Side-chain edits to a minibinder for a DUF5655 protein

The target was a DUF5655 domain-containing protein from Spirochaetia: MDIQTFFASFPESYKIYLVVNEVIDALGPSVVQITTSQIRYTASHHFAYLWIPGRYQKGRVAPLVLSIPLPYVDATVEWKEVVEVSPKVFMHHKELWTSSDLDHRLVHILRSSYAQ

The starting design was a 92-residue minibinder: DEEEKFLKELLELAIDLYPLKEILTALRSGDDGSEAYDELIEEFEEYEQEYEAIKEEVKKANAFGSRIKKLLEDVENILEGIRRIIRRRRRQ

Predicted structure:
């Protein structure tokens, strides 16, 4: 699957994705994999995931979710949810309603995950 | 080091499963078991196949240290949690 197919019915999600993708490109080299449900970014490890809630849910939902694994629980960003995957890995889910939701605090967390 | 390789693979698989688990949980509260749901189940089955492949490599390497056993158990529990979500939806 390619990016155009993934976002074909979701132009609002695509606009936000372009900003997220630019930020992630600026972190350094990464590999992008696209599955049916999500986009995964990999450097030394899998450090970020994007998915579209509107593909699976009706009603007013966020255009995009960014999911970030960290070895700790972050308290600086207002997360939709933080889930313990294991004692050493915590998955952080952030709703992105507009590209402005990708603020400096969230970018710092992305950089932290990338650098792990 | 084979142990560190397996630990990394198992941990990354566990991490990969969580966005999918979040999506399936959200979809459970929705109203549709349509084509989108079937595609998610196919994606989940690919992860199950990856897990089985890793387990087979661990067996071949006889690499059953305590850390690998713990991560195998953790991944198995995540997989079973997702299977329960899928089963509950099919009953509704």
């Amino acid at each position: 699957m390619d990016i155009q197919t993934f976002f074909a019915s979701f132009p609002e999600s695509y606009k936000i994705y372009l900003v997220v993708n630019e930020v992630i490109d600026a972190l350094g080299p990464s590999v992008v994999q696209i599955t049916t449900s999500q986009i995964r970014y990999t450097a030394s490890h899998h450090f970020a995931y994007l998915w579209i809630p509107g593909r699976y849910q009706k009603g007013r939902v966020a255009p995009l979710v960014l999911s970030i694994p960290l070895p700790y629980v972050d308290a600086t960003v207002e997360w939709k949810e933080v889930v313990e995957v294991s004692p050493k890995v915590f998955m952080h889910h952030k709703e992105l309603w507009t590209s402005s939701d990708l603020d400096h605090r969230l970018v710092h967390i992305l950089r932290s995950s990338y650098a792990q | 080091d084979e142990e560190e390789k397996f630990l990394k693979e198992l941990l990354e698989l566990a991490i990969d499963l969580y966005p999918l688990k979040e999506i399936l949980t959200a979809l459970r509260s929705g109203d549709d078991g349509s084509e989108a749901y079937d595609e998610l189940i196919e994606e989940f089955e690919e992860y199950e196949q990856e897990y089985e492949a890793i387990k087979e490599e661990v067996k071949k390497a006889n690499a059953f240290g305590s850390r690998i056993k713990k991560l195998l158990e953790d991944v198995e529990n995540i997989l079973e949690g997702i299977r329960r979500i899928i089963r509950r939806r099919r009953r509704q």

The site was a stretch of target strands, bordered by loops and a helix. The binder's first helix lay across target V89, M91, Y49 and W51, while its second helix met target Y56 and the loop from T35 to S37. All structures and binding outcomes here were computed, and none was measured. Each design was made from the best one so far, the current lead, and compared with it.

1. I23L, in the binder's first helix, appeared detrimental to predicted binding. The isoleucine had rested against target W51 and Y56. Leucine kept both and also reached target S37, so the contacts did not explain the loss. Perhaps isoleucine, which branches closer to the backbone, fitted those rings better.

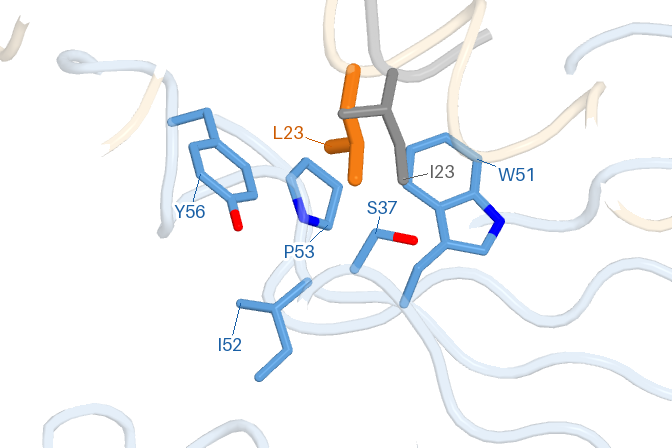
Binder edit I23L, with the old side chain in gray, the new one in orange, and target residues including S37, W51 and Y56 in blue. Only one of the repeated predictions is pictured each time, with dashes for its possible hydrogen bonds; some don't hold up in repeat predictions, and the text doesn't count them.

2. The E43D variant, edited in the second helix, was predicted to bind worse. Like glutamate, aspartate hydrogen-bonded to target T35 and S37, including the S37 backbone. Being a carbon shorter, it may have reached those partners with poorer geometry.

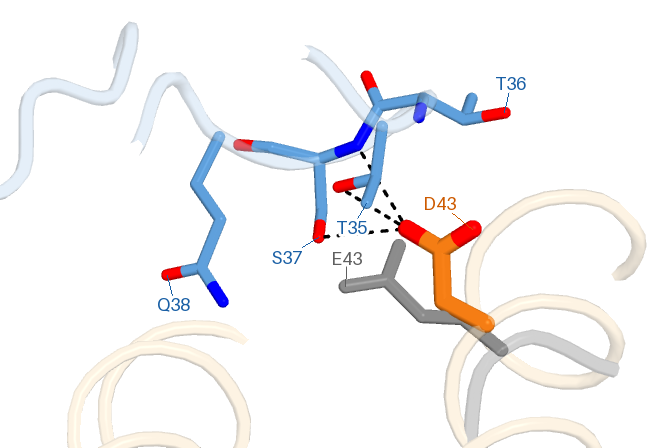
Binder edit E43D beside target T35, T36, S37 and Q38.

3. For L27I, in the loop after the first helix, the computed result was a gain in binding. Both side chains leaned on target Y56, but next door, binder A26 traded its packing against target Q57 for a backbone hydrogen bond. A small adjustment of the loop may have been what helped. This design became the current lead.

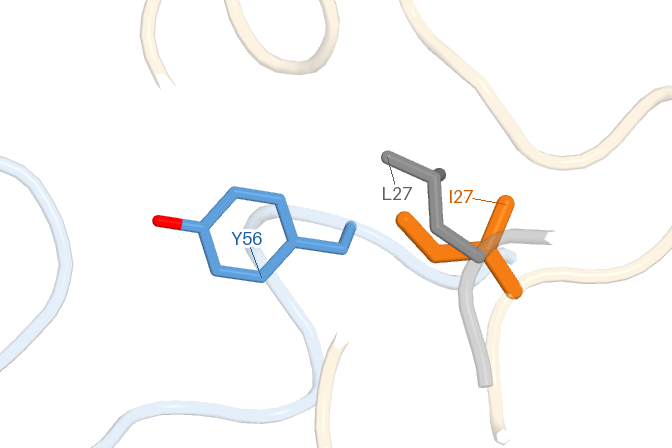
Binder edit L27I with target Y56.

4. The predicted affinity of the Y18R variant came out ahead of the current lead. In the first helix, tyrosine had covered target V83, V85 and M91, and arginine covered the same nonpolar patch, presumably with the hydrocarbon part of its side chain. No new salt bridge or hydrogen bond accounted for the gain. Y18R was carried forward with L27I.

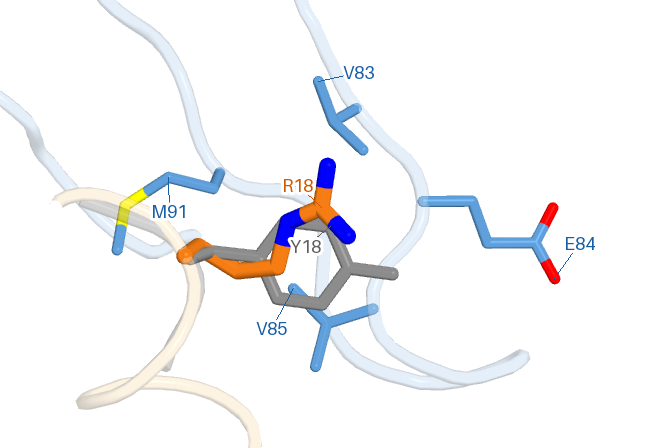
Binder edit Y18R near target V83, V85 and M91.

5. L11F, earlier in the first helix, appeared strongly detrimental to modelled binding. Leucine and phenylalanine both touched target V89, and elsewhere binder D31 even gained a salt bridge to target K58. The contacts left the drop unexplained, although a broad, rigid ring may have sat badly against that valine.

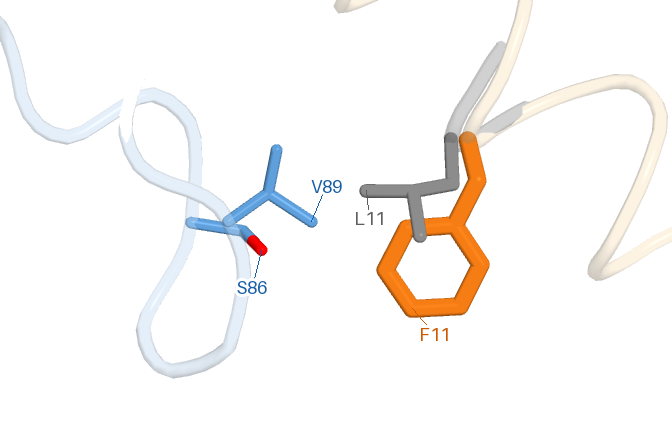
Binder edit L11F beside target S86 and V89.

6. The L40I variant was expected to bind worse than the current lead. From the second helix, leucine had pressed on target Y56; isoleucine did too, and added target S37. With no partner lost, one possible cost was that isoleucine suits a helix less well.

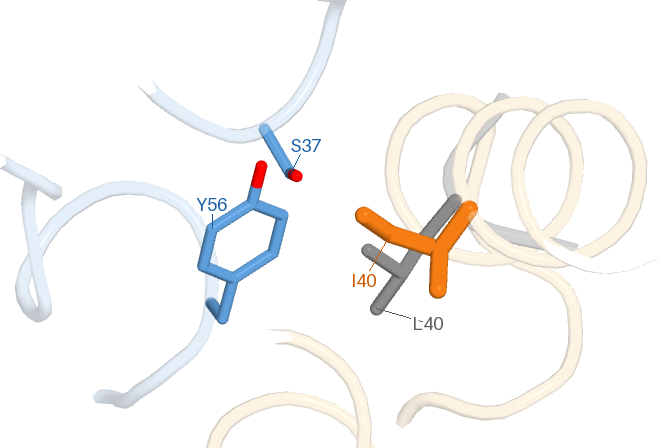
Binder edit L40I with target S37 and Y56.

7. For E22T and E43T together, the computed result was a large loss in binding. Binder E22 had lain against target W51 and H93 and formed a salt bridge with target K80, while binder E43 had hydrogen-bonded to the target's T35 to S37 loop. The variant could not be placed reliably on the target, so its contacts were unknown. Threonine may have been too short at either position, but neither edit could be singled out.

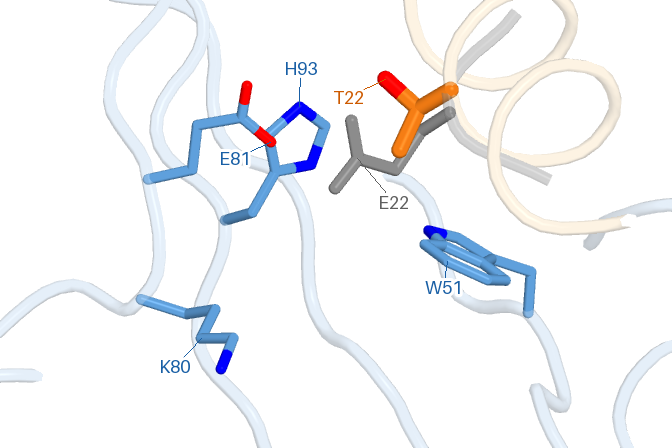
Binder edit E22T among target W51, K80, E81 and H93.

8. The modelled affinity of the D16L variant came out far behind. This first-helix aspartate had made a salt bridge to target R40 and hydrogen bonds to target H46 and Y49. Leucine offered only a backbone hydrogen bond to target Q38, and binder K8 also let go of target S44. New packing elsewhere apparently could not replace a carboxylate in this polar cluster.

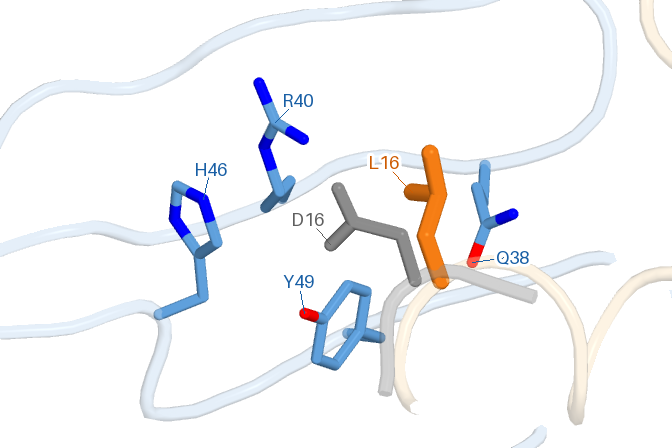
Binder edit D16L among target Q38, R40, H46 and Y49.

9. R18H with E22V, both in the first helix, appeared detrimental to predicted binding. Histidine stayed on target V83, V85 and M91, and added packing and a hydrogen bond with target H93. Valine kept target W51 but lost H93 and the salt bridge to K80. The losses at binder position 22 may have outweighed the additions, though this design alone could not separate the edits.

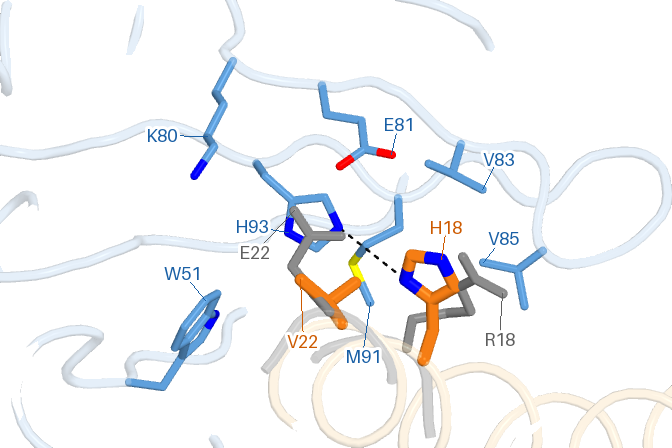
Binder edits R18H and E22V with target residues including W51, K80, V83, M91 and H93.

10. The variant carrying E22D and D74N was predicted to bind worse. Aspartate hydrogen-bonded to target H93, but no longer reached W51 or K80, and it remained near the negative charge of target E81. In the third helix, binder D74 had only grazed target V85, whereas asparagine hydrogen-bonded to its backbone. Charge without reach may have been insufficient at position 22, but either edit could have contributed.

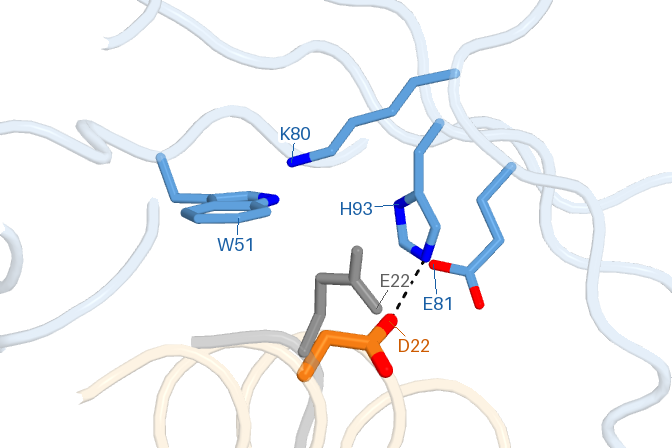
Binder edit E22D near target W51, K80, E81 and H93.

11. For E22V alone, the computed result was a large loss relative to the current lead. Valine touched target W51 and H93 and removed the like-charge pairing with target E81, but gave up the salt bridge to target K80. The position seemed to prefer a long, polar side chain. The milder loss in design 9 suggested that R18H had partly cushioned this edit.

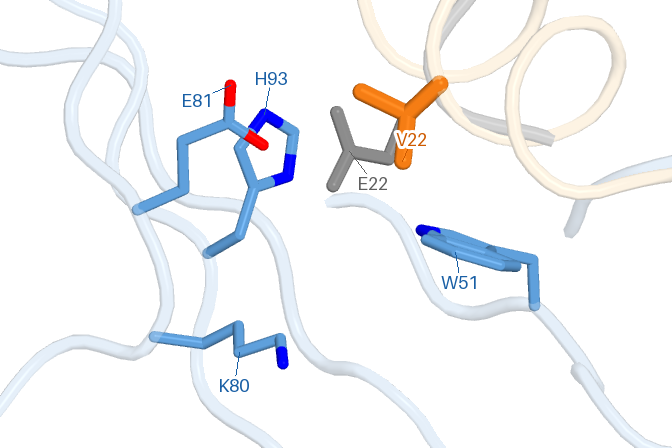
Binder edit E22V beside target W51, K80, E81 and H93.

12. The predicted affinity of the L11Y variant came out far behind. Tyrosine met target V89 just as leucine had, and its hydroxyl found no partner on the target. The contacts again gave no reason, but together with L11F, the result suggested that aromatic rings fitted this spot poorly.

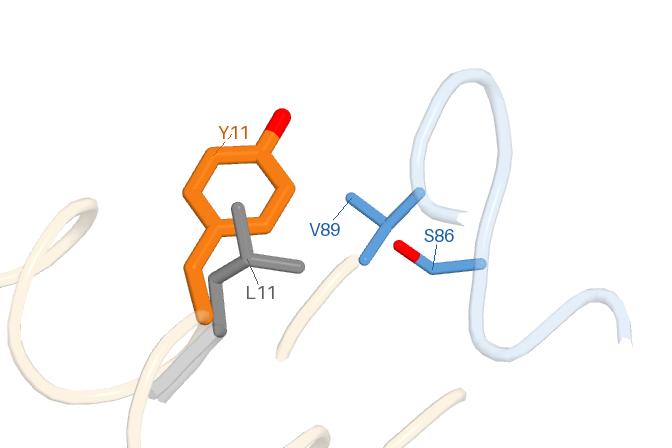
Binder edit L11Y with target S86 and V89.

13. E12L, in the first helix, appeared highly detrimental to computed binding. Leucine preserved the glutamate's packing against target H46, yet its neighbours suffered: binder K8 lost its hydrogen bond to the backbone of target S44, and binder D16 lost its bond to target H46. The glutamate may have helped keep this polar region aligned.

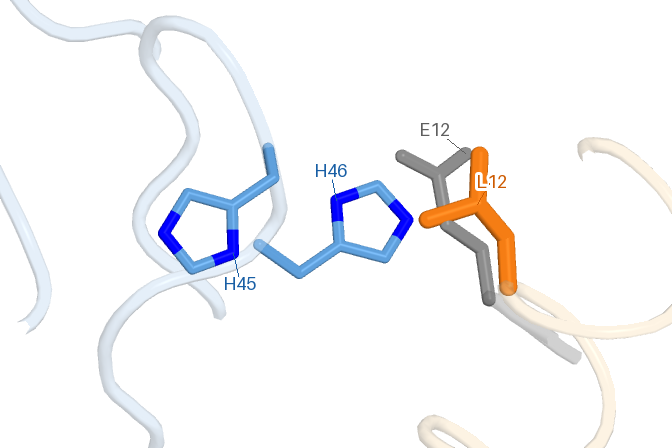
Binder edit E12L beside target H45 and H46.

14. The variant combining I15L and A26R, both in the first helix, was predicted to bind better. Leucine kept target P69 while shifting from Y49 and V89 to V85 and M91. Arginine retained alanine's backbone hydrogen bond to target Q57, lay against target W51 and formed a salt bridge with target E95. Binder D16 gained backbone hydrogen bonds to target Q38 and Y49, while binder E22 lost its bridge to target K80, so that bridge was apparently dispensable here. Neither edit could take the credit alone, and both passed into the current lead.

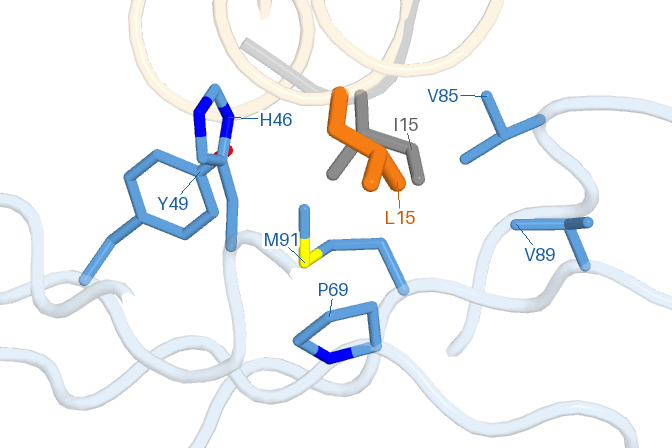
Binder edit I15L with target residues including Y49, P69, V85, V89 and M91.

15. For I23A, the modelled result was a loss in binding. Alanine still touched target Y56 but fell short of W51, and nearby, binder E22 lost target H93 and binder R26 lost its backbone bond to target Q57. Binder P19 picked up contact with target W51, though that probably did not replace the isoleucine's bulk.

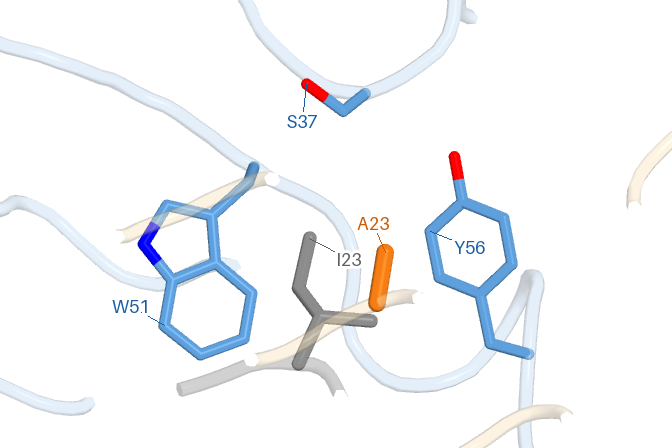
Binder edit I23A near target S37, W51 and Y56.

16. The expected affinity of the A36L variant came out behind the current lead. In the second helix, leucine met the same target residues as alanine, R55 and Y56. Some contacts formed elsewhere, but binder R26 lost its salt bridge to target E95, and binder E22 came away from target H93. The extra bulk may have nudged the binder out of position.

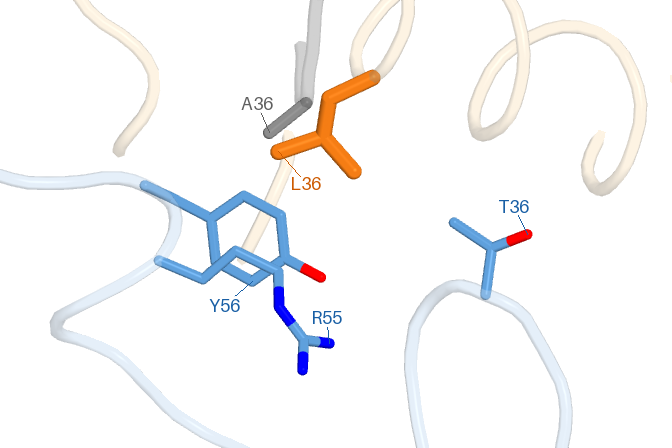
Binder edit A36L with target T36, R55 and Y56.

The best design overall was design 14, which carried I15L, Y18R, A26R and L27I. It had a confidently modelled interface and was predicted to bind far better than the starting design.

Its sequence was: DEEEKFLKELLELALDLRPLKEILTRIRSGDDGSEAYDELIEEFEEYEQEYEAIKEEVKKANAFGSRIKKLLEDVENILEGIRRIIRRRRRQ

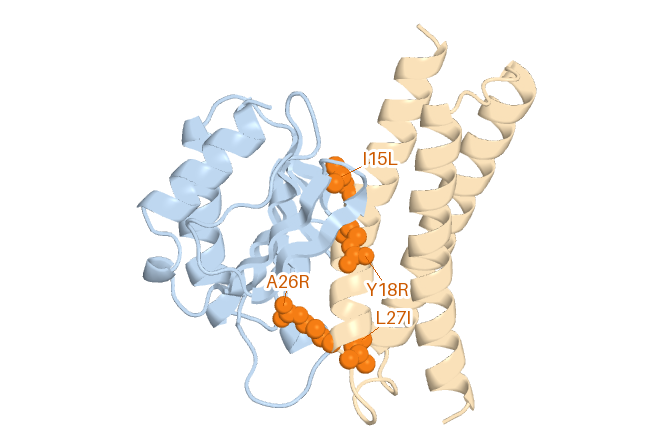
The whole final complex, with the target in pale blue, the binder in pale orange, and the side chains that differ from the start as orange spheres.

So what did this target want from a binder? The predictions favored a first helix with well-fitted aliphatic side chains: L11 on target V89, L15 on target P69, V85 and M91, and I23 against target W51 and Y56. They also favored acidic residues facing the polar patches: E12 by target H46, D16 engaging target R40, H46 and Y49, and E43 reaching from the second helix to the target's T35 to S37 loop.

Long, charged side chains did well where they could also pack, with R18 over target V83, V85 and M91, and E22 against target W51 and H93. Binder R26 spanned target W51 and E95, although it was tested only together with L15. Around target Y56, the preferred binder residues were I27, a small A36 and L40.

The predictions argued against aromatic rings at binder position 11, leucine in place of the acids at 12 and 16, and shorter side chains at 22 and 43. They also disfavored leucine or alanine at 23, leucine at 36 and isoleucine at 40. Keeping or adding contacts was often not enough, and predicted binding seemed to depend as well on the length and branching of the side chain that made them.